The target is 7,8-dihydroneopterin aldolase from Syntrophomonadaceae, with this sequence: MDSIILKGLEFMACHGVLPQEKSEPQPFIVDAHLYLDLRAAAVSDDLARGVDYSQVYQSIEAVVQGSTFNLIETLAENIARRILEEYPVEAAAITVKKPQAPMPGPFQYAGVHIFRERS

The starting design is a 67-residue helical minibinder: MTVDERYEELAAAFRAYGLEKLFRNLERIYEQYRASPSEAREDQLARLLRMYERFFERQVARREAAR

Folding the sequences together gives this model.
């Protein structure tokens, strides 16, 4: 299935279970794949027949920075829900990466990947 | 430039712009690196420094665009 891809979106935000994570921003990286048939937009060369990925960026930013969640699973779920509510897409795949997750040793990131279909 | 020099320079920049709260979590990562240095912790810190540097540049650009 065709998709629109937003990869490597970087945000400074507060998410996590620890008290300092709720008040002290840290980096999060979001990837989003929006699944829809792209032919109508592609054939017409008309943005009105497609999905504006700059608006999708703003929708994601609003979720990431508009709340403080305990779990990155919850953050990813809320991003997917917002996308499916606001855009005429059949499904969304969301990855959230947390490079400063509290861990006993060094690592690149902790992350989640979810897939949600329009119900 | 070493990760220590990059960290100190960036920390000073954040303080000068009144953005201290935004780097407290990076400060904890830096303290972990200093307490138990390793190649893996240095690599972690270097990646995070690049992310914070990009964030700082965006903050400066936003302030200049708002003038």
């Amino acid at each position: 299935m065709d998709s629109i891809i937003l990869k490597g979106l970087e945000f400074m935000a507060c998410h996590g279970v620890l008290p300092q994570e709720k008040s002290e921003p840290q980096p999060f990286i979001v990837d989003a794949h929006l699944y829809l048939d792209l032919r109508a937009a592609a054939v017409s060369d008309d943005l009105a027949r497609g999905v504006d990925y700059s608006q999708v960026y703003q929708s994601i930013e609003a979720v990431v920075q508009g709340s403080t969640f305990n779990l990155i699973e919850t953050l990813a779920e809320n991003i997917a829900r917002r996308i499916l509510e606001e855009y005429p897409v059949e499904a969304a795949a969301i990855t959230v990466k947390k490079p400063q997750a509290p861990m006993p040793g060094p690592f690149q990131y902790a992350g989640v990947h979810i897939f949600r279909e329009r119900s | 430039m070493t990760v220590d020099e990059r960290y100190e320079e960036l920390a000073a920049a954040f303080r000068a712009y009144g953005l201290e709260k935004l780097f407290r979590n990076l400060e904890r990562i830096y303290e972990q690196y200093r307490a138990s240095p390793s190649e893996a912790r240095e690599d972690q810190l270097a990646r995070l420094l690049r992310m914070y540097e990009r964030f700082f540049e965006r903050q400066v650009a936003r302030r200049e665009a708002a003038r």

The binder's second and third helices lie across strands of the target that carry Glu10, Met12, Pro27 and Ile29. Beside these are a loop with Glu24 and Pro25 and a proline-rich loop running from Pro99 to Gln108. Every structure and every change in binding described here is computed, and none has been measured. Each candidate edits the binder and is compared with the working design, the best one so far.

The first candidate changes Arg58 to Leu on the third helix, where the arginine only grazes the target's Glu10. Computed binding goes down, and the edit is dropped. No reliable pose emerges, so the new contacts are unknown. Removing a positive charge near a glutamate may cost more than such light contact suggests.

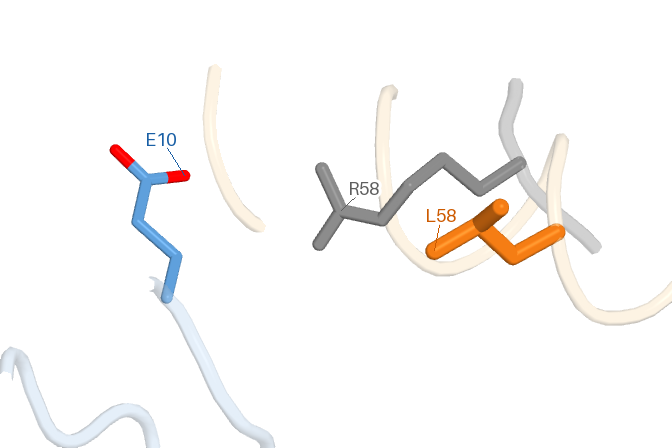
Arg58 to Leu near the target's Glu10, with the old side chain in gray, the new one in orange and the target's residues in blue. Only one of the repeated predictions is pictured each time, with dashes for its possible hydrogen bonds; the text counts only contacts that most of the models share.

Leu48, also on the third helix, rests against the target's Pro99 and Gln100. Changing Leu48 to Asn is predicted to strengthen binding, and the edit joins the working design. The asparagine hydrogen-bonds to Gln100. So does the binder's Asn25, which gives up its bonds to the backbone of the target's Glu24 and Pro25. A glutamine amide can both donate and accept hydrogen bonds, so polar neighbors probably suit it better than leucine does.

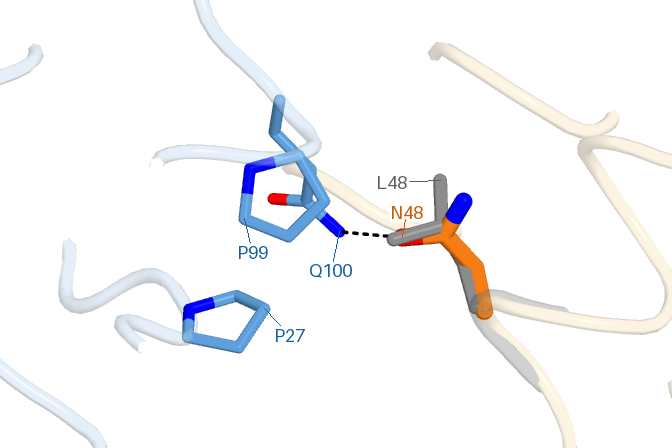
Leu48 to Asn, with the target's Pro27, Pro99 and Gln100.

Next comes Ala40 to Ile, early in the third helix, where the alanine touches the target's Pro106. Predicted affinity is much lower, so alanine stays. Isoleucine still meets Pro106, but the binder's Gln44 loses contact with that proline. The branched side chain may be too bulky for the helix to sit close to the loop.

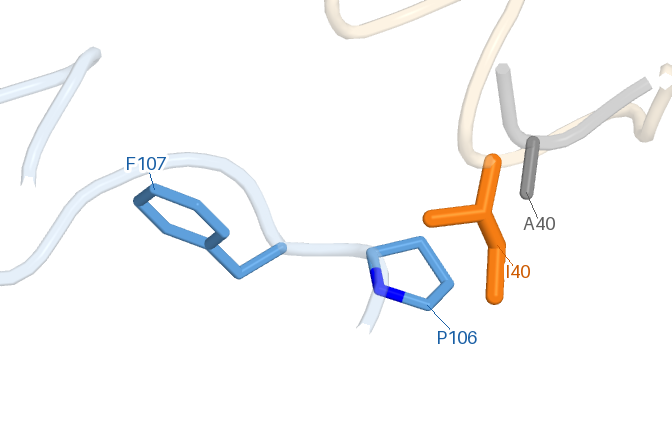
Ala40 to Ile beside the target's Pro106 and Phe107.

Glu31 to Ala alters a second-helix residue that has no lasting contact with the target. The edit is predicted to be tolerated, with no clear gain, and is not kept. Alanine makes no steady contact either, which suggests that the position lies outside the interface.

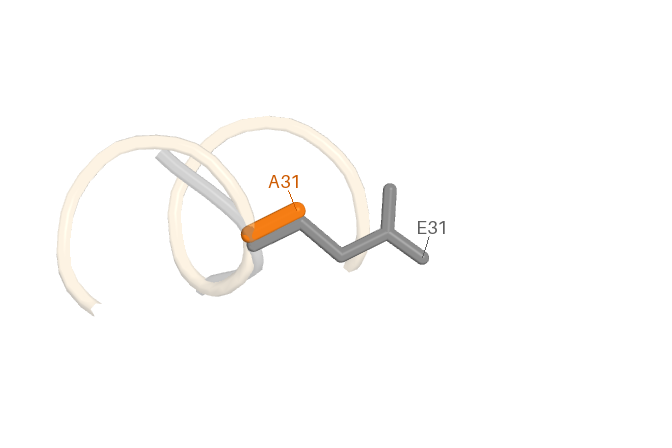
Glu31 to Ala, with no target residue close enough to draw.

One candidate pairs Leu19 to His with Asn48 to Leu. Leu19, on the second helix, has no regular partner on the target, while Asn48 bonds to the target's Gln100. The result is a poorer predicted binder and is set aside. His19 finds no partner, Leu48 again lies against Pro99 and Gln100, and the binder's Asn25 swaps Gln100 for its former backbone bonds. This fits the earlier preference for asparagine at 48, though the histidine may contribute too.

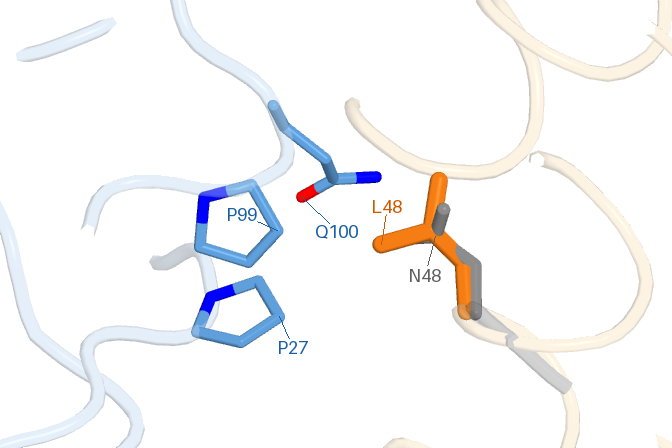
Asn48 to Leu, with the target's Pro27, Pro99 and Gln100.

Arg58 to Lys revisits the arginine that brushes the target's Glu10. Computed binding stays about level, and the working design keeps arginine. Lysine forms a hydrogen bond to the backbone of Glu10. Since lysine can stand in where leucine cannot, a long, positively charged side chain seems to be what matters here.

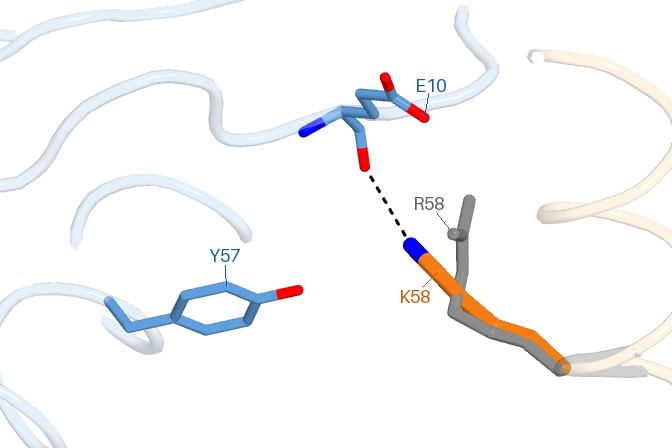
Arg58 to Lys, with the target's Glu10 and Tyr57.

Asn25 to Tyr and Tyr52 to Phe come together. Both old residues hydrogen-bond to the target's Gln100, from the second and third helices respectively, and Tyr52 also lies against Met12 and Pro27. The pair is predicted to be severely damaging and is discarded. The model cannot place this binder with confidence. Crowding by a ring at 25 and loss of the hydroxyl at 52 are both plausible causes, and they cannot be separated here.

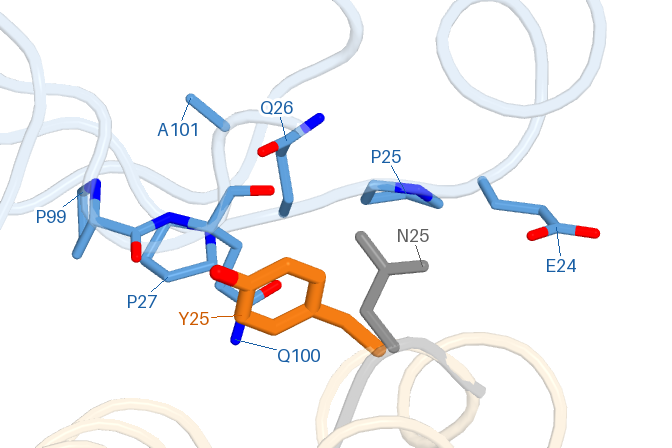
Asn25 to Tyr, laid onto the earlier design's pose, near the target's Glu24 to Pro27 and Pro99 to Ala101.

Farther along the third helix, Gln59 to Glu replaces a residue with no persistent target contact. Predicted affinity is higher, and Glu59 is carried forward. The glutamate has no steady contact either, and the binder's Arg62 loses a salt bridge to the target's Glu61, so the contacts do not explain the gain.

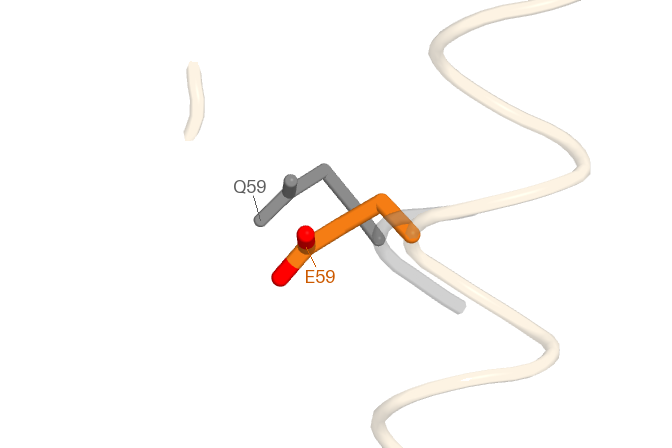
Gln59 to Glu, with no target residue near enough to show.

The next candidate combines Ala40 to Leu with Arg47 to Gln. Ala40 touches the target's Pro106, while Arg47, on the same helix, bonds to the backbone of Phe107 and leans on Gln108. Computed binding goes down, and neither edit is kept. Leu40 reaches Pro106, but the binder's Gln44 again loses that contact. Gln47 stays against Gln108 and bonds to its backbone in place of Phe107's. Either the added bulk or the shifted bond could be responsible.

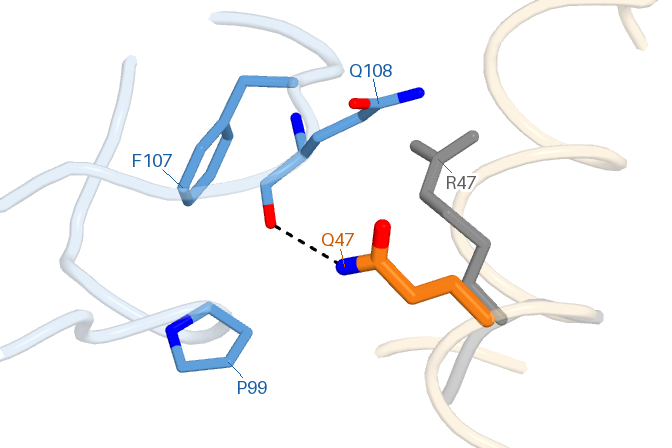
Arg47 to Gln, with the target's Pro99, Phe107 and Gln108.

On the second helix, Leu22 sits against the target's Pro25. Leu22 to Tyr gives a better predicted binder, which becomes the working design. Tyrosine keeps the Pro25 contact and reaches Met12 as well. Aromatic rings pack well with both proline and methionine, so the gain probably comes from covering more of this nonpolar surface.

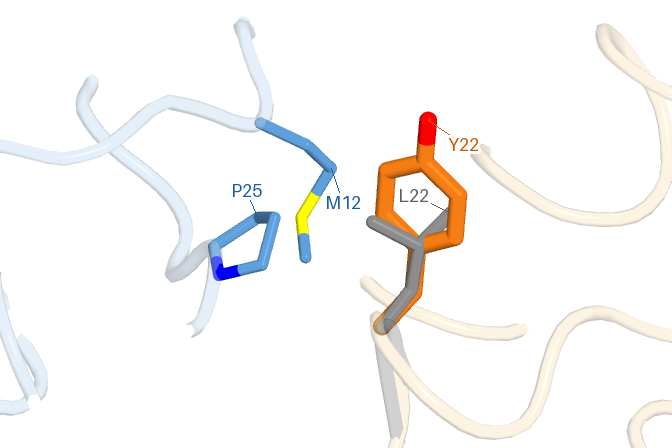
Leu22 to Tyr beside the target's Met12 and Pro25.

Arg47 to Lys tests the residue that bonds to the target's Phe107 backbone and rests on Gln108. The edit is predicted to weaken binding, so arginine remains. Lysine loses the hydrogen bond and only skims Gln108. Charge alone appears insufficient here, and arginine's reach and flat, hydrogen-bonding tip are probably what suit this loop.

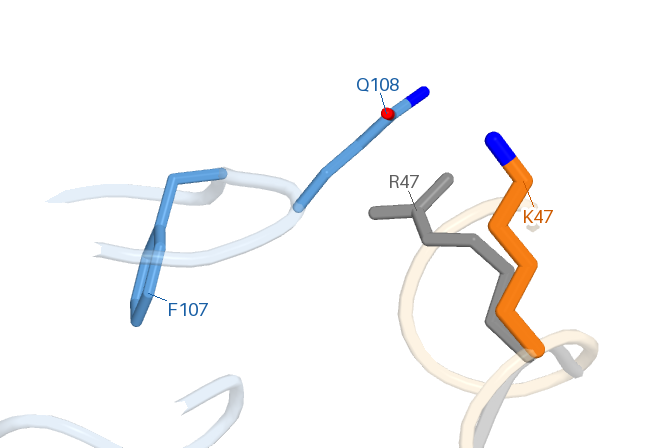
Arg47 to Lys, with the target's Phe107 and Gln108.

Another pairing is Arg47 to His with Tyr52 to Phe. Arg47 holds the target's Phe107 and Gln108, while Tyr52 lies against Met12, Pro27 and Gln100 and hydrogen-bonds to that glutamine. Computed binding goes down sharply, and both edits are dropped. His47 touches Gln108 without bonding to Phe107. Phe52 preserves the packing but has no hydroxyl to offer Gln100. The lost hydrogen bonds are the likely cost, although neither edit can be blamed alone.

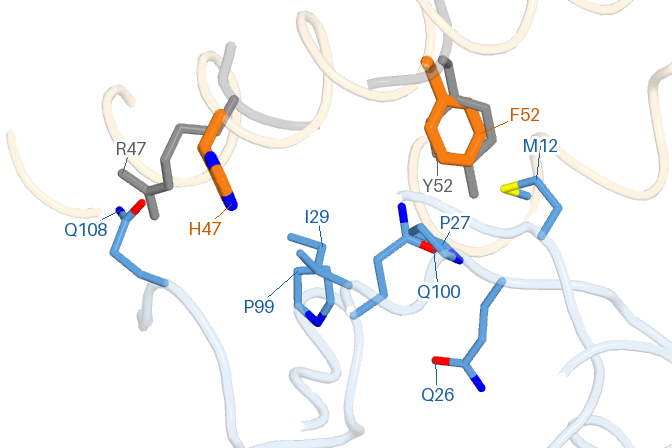
Tyr52 to Phe and Arg47 to His, with target residues including Met12, Pro27, Gln100 and Gln108.

Met51, in the middle of the third helix, nestles against the target's Pro27 and Pro99. With Met51 to Arg, predicted affinity is far lower, and the candidate is rejected. Arginine touches the same prolines, so the contacts alone do not account for the drop. A likely reason is the cost of burying a charge against nonpolar rings.

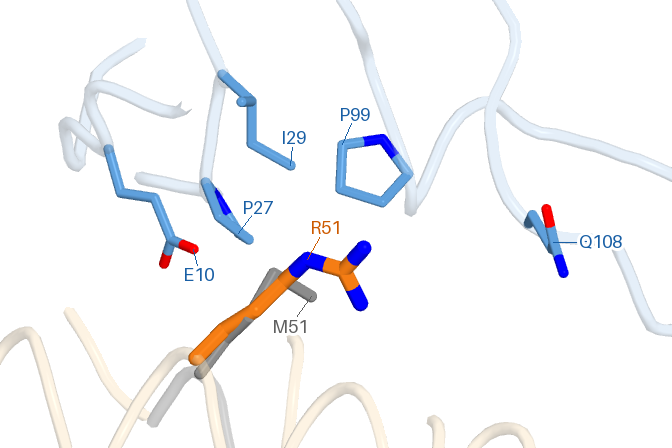
Met51 to Arg among the target's Glu10, Pro27, Ile29, Pro99 and Gln108.

Asn25 to Ser arrives together with Met51 to Ile. Asn25 bonds to the target's Gln100, and Met51 contacts Pro27 and Pro99. The combination is predicted to be advantageous, and both edits enter the working design. Ser25 keeps the Gln100 bond and adds one to the backbone of Pro25, while Ile51 stays on Pro27 but leaves Pro99. Elsewhere, the binder's Arg28 and Arg41 gain contact with the target's Gln20 and Gly105 respectively, and Tyr52 stops packing against Gln100 while still bonding to it. More compact side chains may let the helices settle better, but the credit belongs to the pair.

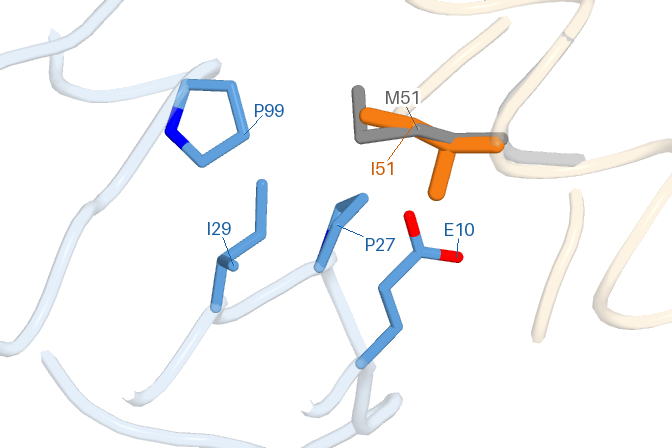
Met51 to Ile, with the target's Glu10, Pro27, Ile29 and Pro99.

Arg24 to Tyr changes a second-helix residue that lies along the target's Glu24. Predicted affinity is essentially unchanged, and the edit is not adopted. Tyrosine makes the same contact, while the binder's Ser25 loses its bond to the target's Pro25 backbone. This position does not seem to depend on a positive charge.

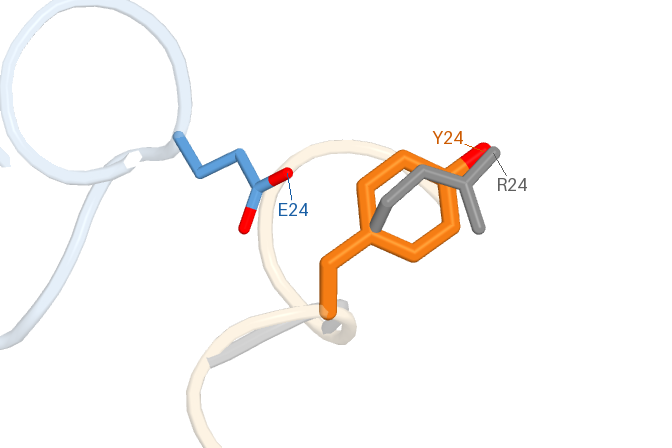
The binder's Arg24 to Tyr, next to the target's Glu24.

The binder's Ile29, on the second helix, presses against the target's Gln100. Ile29 to Tyr is predicted to weaken binding, so isoleucine stays. Tyrosine keeps that contact and adds hydrogen bonds to the backbone of Gln100 and Ala101, while the binder's Arg41 loses touch with the target's Gly105. The larger ring may disturb the fit along the loop by more than its new bonds repay.

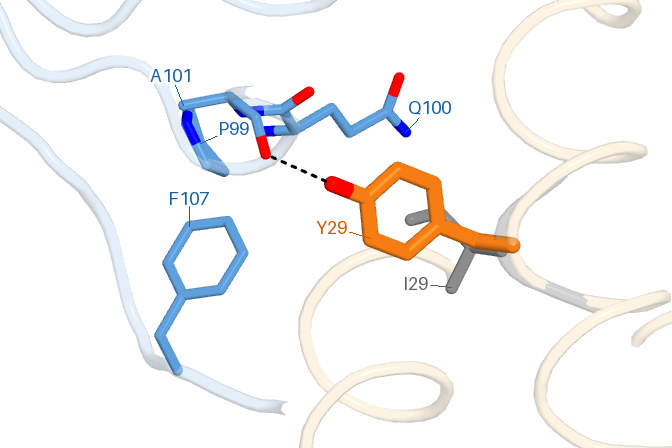
The binder's Ile29 to Tyr, with the target's Pro99, Gln100, Ala101 and Phe107.

The best design overall carries Leu22 to Tyr, Asn25 to Ser, Leu48 to Asn, Met51 to Ile and Gln59 to Glu. It is a far better predicted binder than the starting design, and its interface is modelled with confidence. Its sequence is: MTVDERYEELAAAFRAYGLEKYFRSLERIYEQYRASPSEAREDQLARNLRIYERFFEREVARREAAR

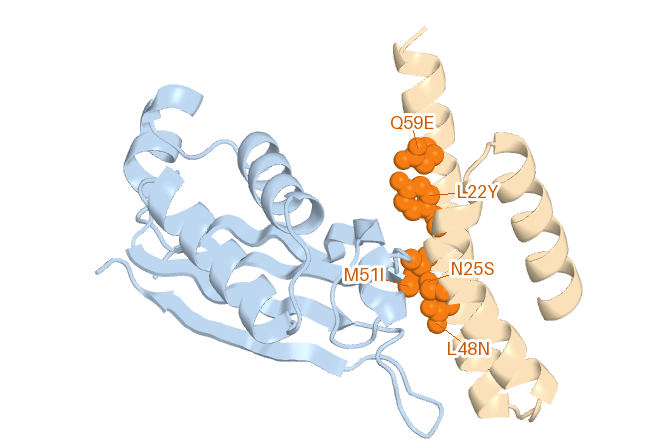
The final complex, with the target in pale blue, the binder in pale orange and the side chains that differ from the start as orange spheres.

Against this target, the predictions favor polar partners around Gln100, supplied by the binder's Ser25, Asn48 and Tyr52, although only position 48 is edited on its own. The target's Met12, Pro25 and Pro27 suit aromatic and nonpolar cover from the binder's Tyr22, Ile51, Tyr52 and Phe55. Arginine is preferred at binder position 47, where it reaches the target's Phe107 backbone. Positive charge fits near the target's Glu10, which forms salt bridges with Arg54 and Arg58 in the final model. Glutamate is favored at binder position 59 for reasons that remain unclear, while positions 24 and 31 show some freedom.

The predictions argue against bulk at binder position 40, a large ring at 29, arginine at 51 and leucine at 48 or 58. Removing the Tyr52 hydroxyl also looks risky, though it is only tried alongside other edits.